The target is Glutaredoxin 1 from Pseudomonadota.

Target sequence: MITVYTKDFCPFCVQAKKQLDTMGFEYKEINIEADAKTRNWLIEQGHRTMPQIYHNGKLLVEGGAQGLAKLTEDEIRTLTGEFDFDISMKL

Starting nanobody (VHH), numbered sequentially along the chain: QVQLQESGGGLVQPGGSLRLSCAASGSILGNFNLGWYRQDPGKGRELVALINDGGYTIYAGSVKGRFTISRDNAKNTVYLEMSSLKPEDTAVYYCNAESDDFIEPEEEFWGQGTQVTVSS

Folding the sequences together gives this model.
């Protein structure tokens, strides 16, 4: 599950979500202004900007929206769904 | 205290070009997103273009391919190059600077606006 961490009034957050929508990826959104615990956790991970894009508790890409924009649909598929299966099939 | 000063607005015919400039006074070094918004009378402000500290840009769909945002960090200035202007581009254009850091208190600055009128 892709998680997009956002804040209020965040045009780059909107852009990242639009990219995922256009490419057909499902994701959940967590707005940090409504979730102080998550906000503090993101600070502990060294983040200072929004959005941040995670998959199953691990950072999907560095650089937020800009980093996500550099990824193709196939690259995102590889990072999010195919690692567990692709590794086993190479044997 | 940061102050934003727009320039370059005016009256132009359809198909024409304008370049807007926005100079920041005071120190606006570091992680600021710079952008242009526009507003028709009786409507809310809409994003036109935004550029982050690293040079990554986003555009409203209605201006993509016709407008180019750029920034010159050495001059603390953001530009909007507008071409192929249409009557629907008529609006007051506002420069915006917003801190790109969710940890510190948010800082946001707006210019006073510059009128762009596209009229045959």
């Amino acid at each position: 599950m892709i998680t997009v961490y956002t804040k209020d009034f965040c045009p780059f957050c909107v852009q990242a979500k639009k990219q995922l929508d256009t490419m057909g990826f499902e994701y959940k959104e967590i707005n940090i202004e409504a979730d102080a615990k998550t906000r503090n956790w993101l600070i502990e991970q060294g983040h200072r900007t929004m959005p941040q894009i995670y998959h199953n508790g691990k950072l999907l890409v560095e650089g937020g929206a800009q980093g996500l924009a550099k990824l193709t649909e196939d690259e995102i598929r590889t990072l999010t769904g195919e690692f567990d299966f692709d590794i086993s099939m190479k044997l | 205290q940061v102050q934003l000063q727009e320039s370059g607005g005016g009256l132009v015919q359809p198909g024409g070009s304008l370049r807007l400039s926005c100079a920041a006074s005071g120190s606006i070094l570091g992680n600021f997103n710079l952008g242009w918004y526009r507003q028709d009378p009786g409507k809310g402000r809409e994003l036109v273009a935004l550029i982050n500290d690293g040079g990554y840009t986003i555009y409203a769909g209605s201006v993509k391919g016709r407008f180019t945002i750029s920034r010159d960090n050495a001059k603390n200035t953001v530009y909007l190059e507008m071409s192929s202007l249409k009557p629907e581009d008529t609006a007051v254009y506002y420069c915006n600077a917003e801190s790109d850091d969710f940890i510190e208190p948010e800082e946001e600055f707006w210019g006073q606006g510059t009128q762009v009128t596209v009229s045959s």

Nothing here has been assayed: all structures and effects on binding are computed predictions.

## Step 1: positions 102 and 103

For Phe102Trp + Ile103Phe, the model expects binding to fall. In the starting design, our first template, Phe102 of CDR3 nestles among the target's Ile32, Arg39, Ile43 and the loop from His47 to Met50. Tryptophan keeps these neighbours, reaches Leu42 and adds hydrogen bonds to the loop's backbone, but both swapped residues lose their backbone hydrogen bonds to target Arg39. The extra bulk may shift CDR3, though neither swap can be singled out.

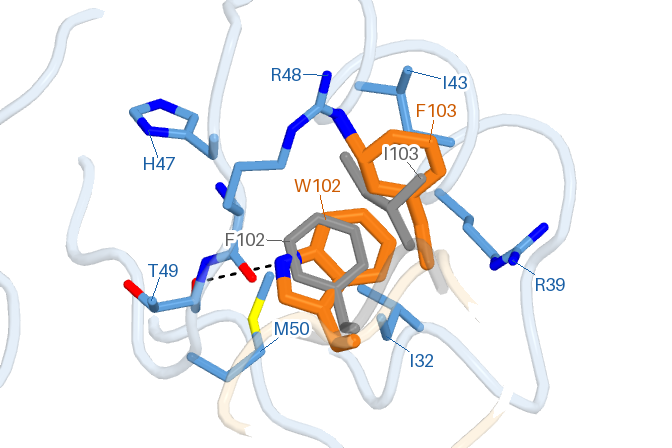
Phe102Trp + Ile103Phe beside target Arg39, Ile43 and Arg48, with old side chains gray, new ones orange and target residues blue. Throughout, dashed lines are the polar contacts of just the one model drawn; the discussion ignores those that don't recur across predictions.

## Step 2: position 52

The Asn52Ile variant is predicted to be a far weaker binder than the template. Asn52 in CDR2 rests against target Phe12; with isoleucine, the model cannot place the nanobody reliably. A greasier side chain might seem to suit that ring, but the site may need asparagine's shape or polar amide.

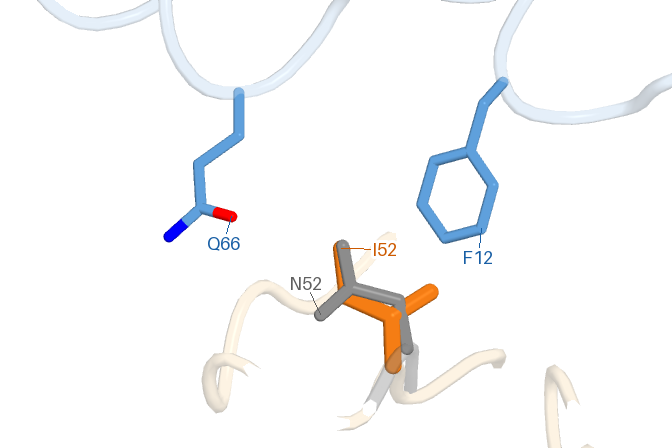
Asn52Ile laid onto the template's pose, near target Phe12 and Gln66.

## Step 3: position 106

On this prediction, Glu106Arg would make binding stronger, and the variant becomes the template. Glu106 in CDR3 forms a salt bridge with target Lys7 but also sits close to the negative charge of target Glu33. Arginine gives up the bridge and lies against target Phe9. Relief from repulsion, together with the new aromatic contact, plausibly outweighs the loss.

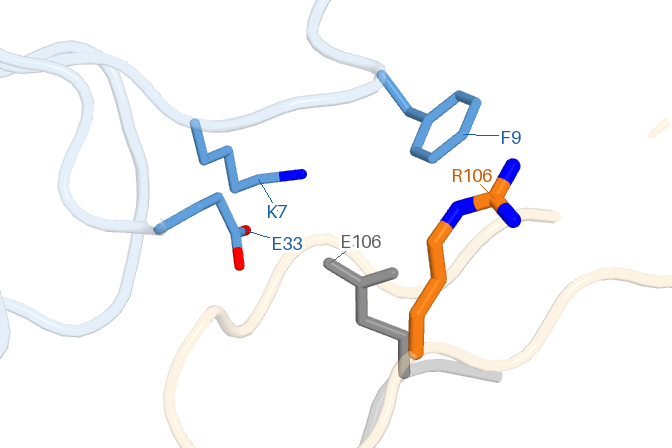
Glu106Arg with target Lys7, Phe9 and Glu33.

## Step 4: positions 56 and 101

In this binder, Tyr56His + Asp101Pro sharply reduces predicted binding. Tyr56 in CDR2 spans the target's Phe12, Ala65, Gln66 and Ala69, while Asp101 in CDR3 touches target Arg48. The variant has no dependable binding geometry. Histidine offers a smaller, more polar ring and proline constrains the backbone, so either could be responsible.

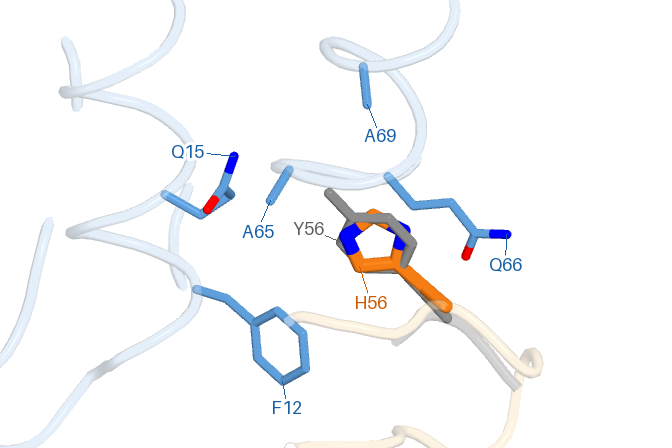
Tyr56His laid onto the template's pose, by target Phe12, Ala65, Gln66 and Ala69.

## Step 5: position 102

For Phe102Asn, the model expects binding to fall steeply. Asparagine retains the backbone hydrogen bond to target Arg48 and touches target Lys7, but loses the ring's packing and the bond to target Arg39. The binder's Ile103 picks up some of the abandoned contacts, while its Asp100 leaves target Thr49. A small amide apparently cannot fill this pocket.

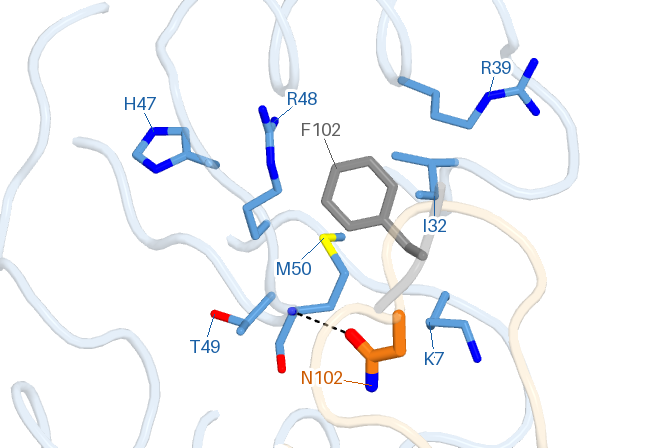
Phe102Asn among target Lys7, Ile32, Arg39 and His47 to Met50.

## Step 6: positions 30 and 103

The Gly30Ser + Ile103Val variant is predicted to bind more strongly than the template and replaces it. Position 30 in CDR1 makes no lasting target contact with either residue. Valine, one carbon smaller than isoleucine, preserves the contacts with target Ile43 and Arg48 and the backbone hydrogen bond to target Arg39. The binder's Glu104 gains a salt bridge to Arg48, so CDR3 may settle more favorably, but the credit cannot be divided between the swaps.

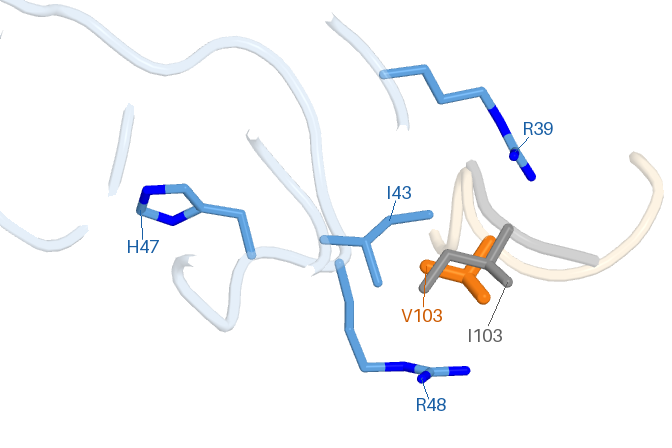
Ile103Val beside target Arg39, Ile43, His47 and Arg48.

## Step 7: positions 100 and 102

On this prediction, Asp100Asn + Phe102Leu would make binding much weaker. Asn100 still touches target Thr49. Leucine keeps both backbone hydrogen bonds but no longer reaches the target's Ile32, His47 or Thr49. Nearby, the binder's Val103 loses its bond to target Arg39, and its Asp101 and Glu104 disengage from target Arg48. An underfilled pocket is the likelier cause, although the swaps are not separated.

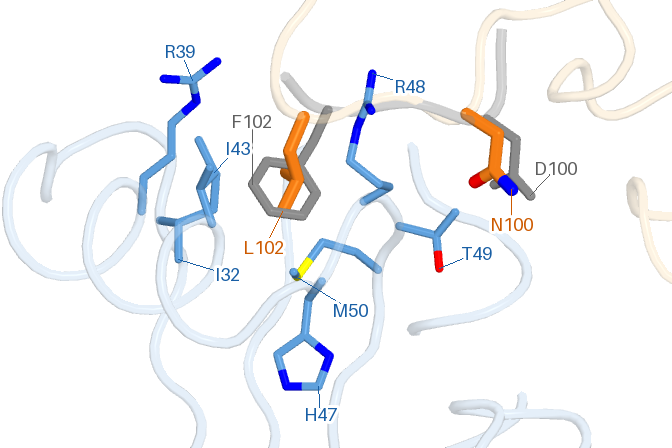
Asp100Asn + Phe102Leu with target Ile32, Arg39, Ile43 and His47 to Met50.

## Step 8: positions 56 and 58

In this binder, Tyr56Phe + Ile58Leu leaves predicted binding about the same, and the template stays. Phenylalanine keeps tyrosine's contacts and adds target Gln15. Leucine, also in CDR2, covers the target's Pro11, Phe12 and Gln15 just as isoleucine does. Both swaps conserve hydrophobic bulk, which probably explains the tolerance.

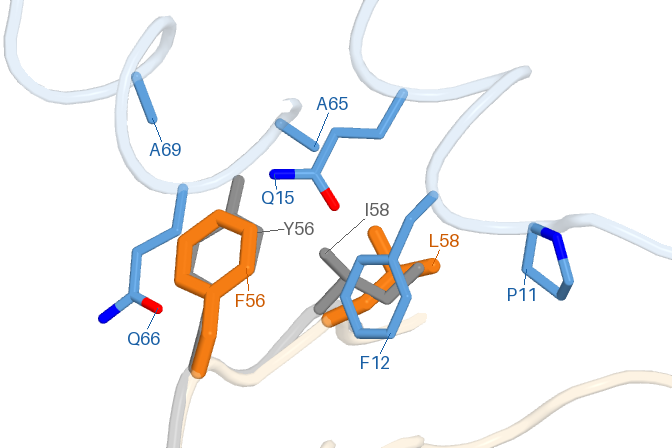
Tyr56Phe + Ile58Leu against target Pro11, Phe12, Gln15 and Gln66.

## Step 9: position 56

For Tyr56Phe alone, the model expects binding to hold, so the swap is not kept here. The ring meets the same target residues, and elsewhere the binder's Glu98 gains a salt bridge to target Lys7. Tyrosine's hydroxyl appears dispensable.

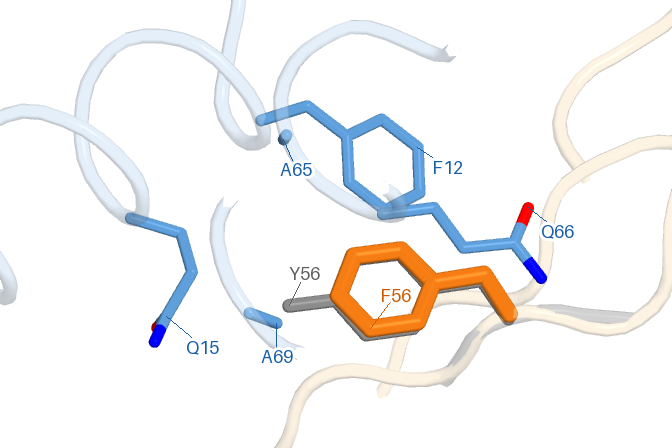
Tyr56Phe against target Phe12, Ala65, Gln66 and Ala69.

## Step 10: position 102

The Phe102Gln variant is a far weaker predicted binder than the template. Glutamine reaches the target's Ile32, Ile43, Arg48 and Met50 but loses Arg39, His47 and Thr49. The binder's Val103 and Glu104 also lose their polar links, though its Asp100 pairs with target Lys7. Length alone seems a poor substitute for a broad, nonpolar ring.

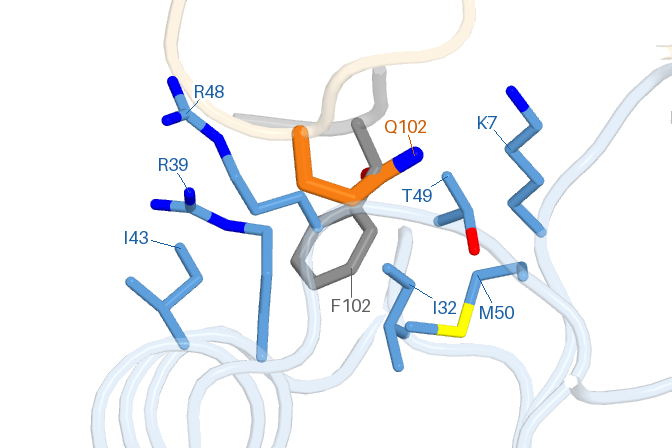
Phe102Gln among target Ile32, Arg39, Ile43, Arg48 and Met50.

## Step 11: positions 50 and 101

On this prediction, Leu50Asp + Asp101Pro would make binding far weaker. In the template, Leu50 of CDR2 covers target Pro11 and Phe12, and Asp101 forms a salt bridge with target Arg48. The model finds no convincing placement for the variant. Charge against a hydrophobic patch is usually costly, but Asp101Pro also appears in step 4, with the same result, and could be the common cause.

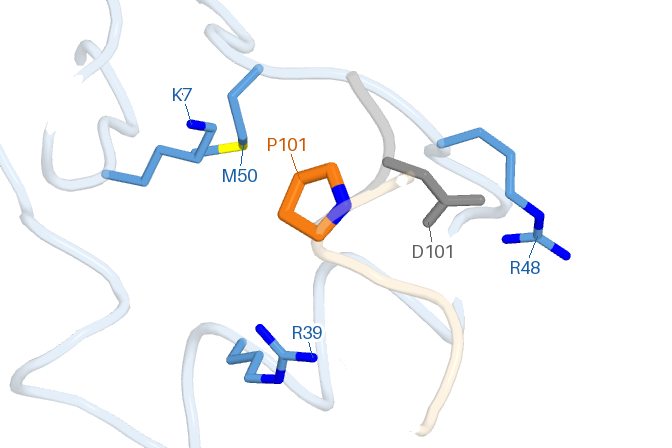
Asp101Pro with target Lys7, Arg39, Arg48 and Met50.

## Step 12: position 98

In this binder, Glu98Ile reduces predicted binding. Glu98 in CDR3 only grazes target Lys7 and Phe9, and isoleucine makes no persistent contact. Such a small change explains little, although the salt bridge between Glu98 and Lys7 in some other variants suggests that the negative charge is useful.

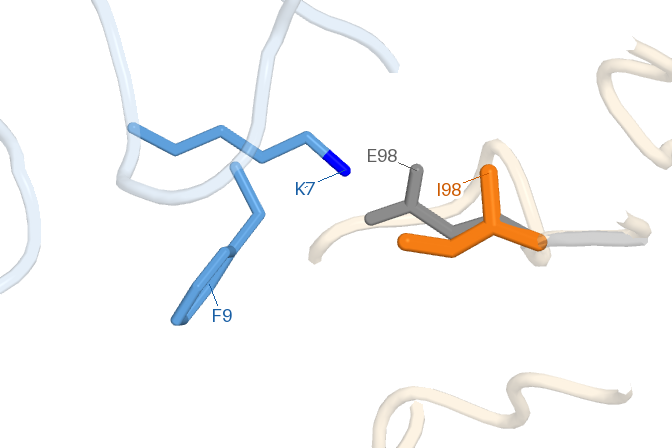
Glu98Ile near target Lys7 and Phe9.

## Step 13: positions 50 and 106

For Leu50Val + Arg106Ile, the model expects binding to fall. Valine still touches target Pro11 and Phe12, while isoleucine loses arginine's contact with target Phe9. Both new side chains are shorter, and reduced reach at either position could account for the decline.

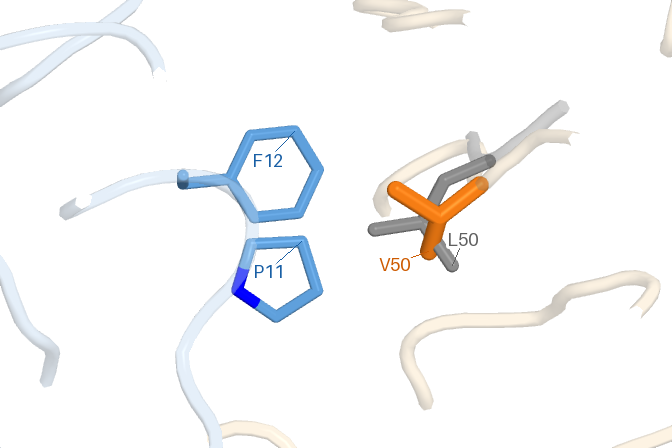
Leu50Val against target Pro11 and Phe12.

## Step 14: position 102

The Phe102Asp variant is predicted to be much weaker than the template. Aspartate gains a salt bridge to target Lys7 and a hydrogen bond to the backbone of target Met50, but withdraws from the target's Ile32, Arg39, Ile43 and His47. The binder's Asp100 also leaves target Thr49. The new polar bonds apparently cannot pay for the vacated pocket.

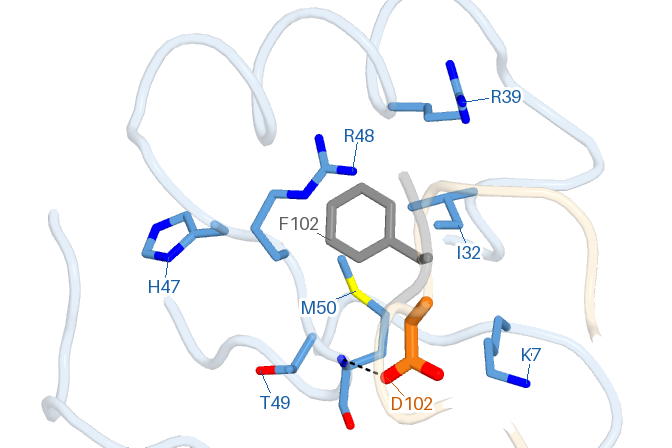
Phe102Asp with target Lys7, Ile32, Arg39 and His47 to Met50.

## Step 15: position 102

On this prediction, Phe102Glu would make binding weaker. Glutamate forms salt bridges with target Lys7 and Arg39, touches target Ile32 and Arg48, and keeps both backbone hydrogen bonds. Much of the ring's packing disappears, as does the bond from the binder's Val103 to Arg39. Reaching both positive charges may explain why the loss is milder than with aspartate or glutamine.

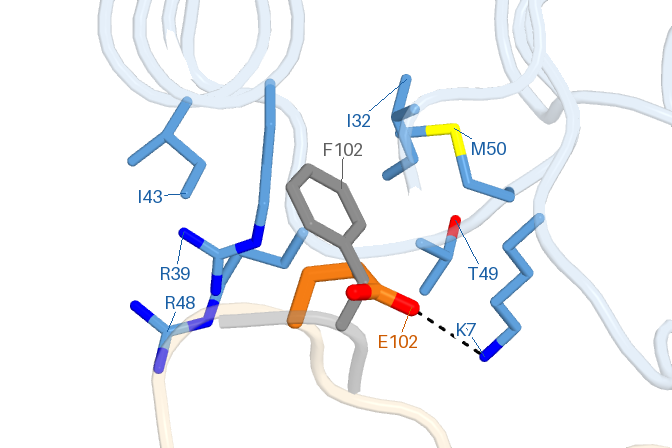
Phe102Glu with target Lys7, Ile32, Arg39 and Arg48.

## Step 16: positions 50 and 100

In this binder, Leu50Trp + Asp100Asn greatly reduces predicted binding. Leu50 normally meets target Pro11 and Phe12, and Asp100 meets target Thr49, but the variant cannot be positioned with any certainty. Tryptophan may be too large for its site. Asp100Asn, however, is also part of the steep drop in step 7 and cannot be cleared.

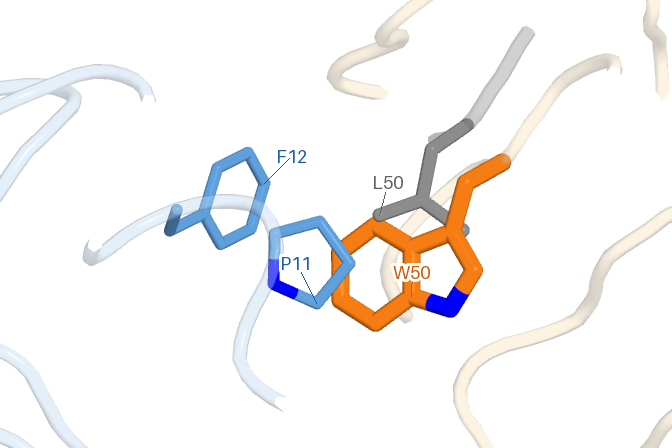
Leu50Trp beside target Pro11 and Phe12.

## Step 17: positions 56 and 102

For Tyr56Ile + Phe102Leu, the model expects binding to fall sharply. Of tyrosine's target neighbours, isoleucine retains only Gln66. Leucine again misses target Ile32, His47 and Thr49, and the binder's Val103 and Glu104 again lose their polar links. Aliphatic side chains seem to cover both sites less fully than rings, though each swap's share is unknown.

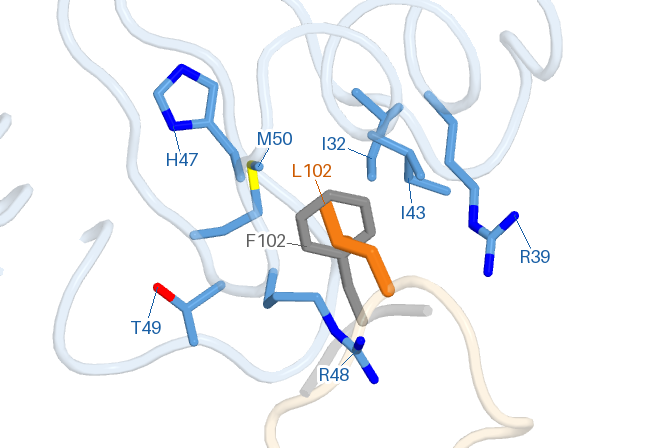
Phe102Leu among target Ile32, Arg39, Ile43 and His47 to Met50.

## Step 18: positions 54 and 57

The Gly54Asn + Thr57Ala variant is a stronger predicted binder and becomes the template. Both positions lie in CDR2: residue 54 just brushes target Gln66 before and after, and residue 57 stays off the target. The unchanged binder residue Asn52 gains a hydrogen bond to Gln66. The pair may act indirectly by adjusting the loop, which would also fit the apparent need for an amide in step 2.

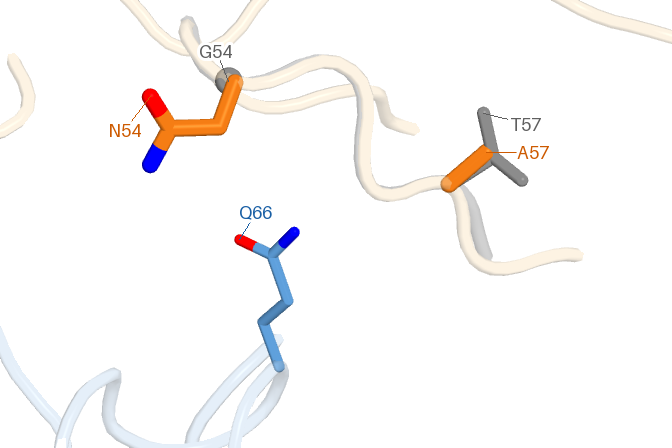
Gly54Asn + Thr57Ala near target Gln66.

## Step 19: positions 31, 56, 100 and 104

On this prediction, Asn31Gly + Tyr56Phe + Asp100Ala + Glu104Leu would make binding stronger, and all four swaps are kept. Position 31 in CDR1 and position 104 in CDR3 have no sustained target contact before or after. Phe56 preserves tyrosine's contacts, while Ala100 trades packing against target Thr49 for a light touch on Arg48 and Thr49. These contacts do not explain the gain. Tyr56Phe is neutral alone in step 9, which points toward the other swaps or their combination.

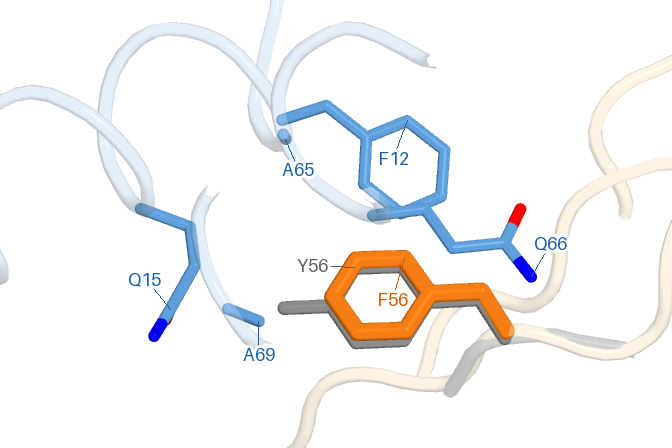
Tyr56Phe with target Phe12, Gln15, Ala65, Gln66 and Ala69.

## The resulting design

The best design overall carries Gly30Ser + Asn31Gly + Gly54Asn + Tyr56Phe + Thr57Ala + Asp100Ala + Ile103Val + Glu104Leu + Glu106Arg. It is predicted to bind far better than the starting nanobody, with a confidently modelled interface.

Final sequence: QVQLQESGGGLVQPGGSLRLSCAASGSILSGFNLGWYRQDPGKGRELVALINDNGFAIYAGSVKGRFTISRDNAKNTVYLEMSSLKPEDTAVYYCNAESADFVLPREEFWGQGTQVTVSS

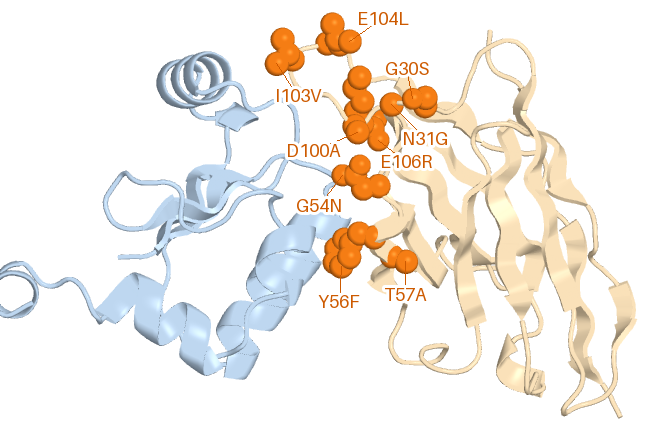
The whole final complex, with the target pale blue, the binder pale orange and side chains that differ from the start as orange spheres.

## What the target wants

The predictions favor two anchoring regions. The first is the target pocket formed by Ile32, Arg39, Ile43 and His47 to Met50. It prefers phenylalanine at binder position 102, with backbone hydrogen bonds to target Arg39 and Arg48, and a compact branched residue such as valine at 103.

The second centres on target Pro11 and Phe12. Here the predictions favor a binder with leucine at 50, isoleucine or leucine at 58, and tyrosine or phenylalanine at 56, supported by Asn33 and framework Leu47. The binder's Asn52 is worth keeping, since it both touches target Phe12 and bonds to target Gln66.

Around these anchors, the model favors binder Glu98 opposite target Lys7, and arginine over glutamate at 106, although Arg106 has no clear contact in the final complex. Every predicted gain leaves the anchoring chemistry intact and comes from its margins.

The predictions argue against polar or charged residues at binder position 102, even when they add salt bridges, and against isoleucine at 52. On the less certain evidence of paired swaps, they also disfavor leucine or tryptophan at 102, phenylalanine at 103, proline at 101, asparagine at 100, histidine or isoleucine at 56, and changes in size or charge at 50.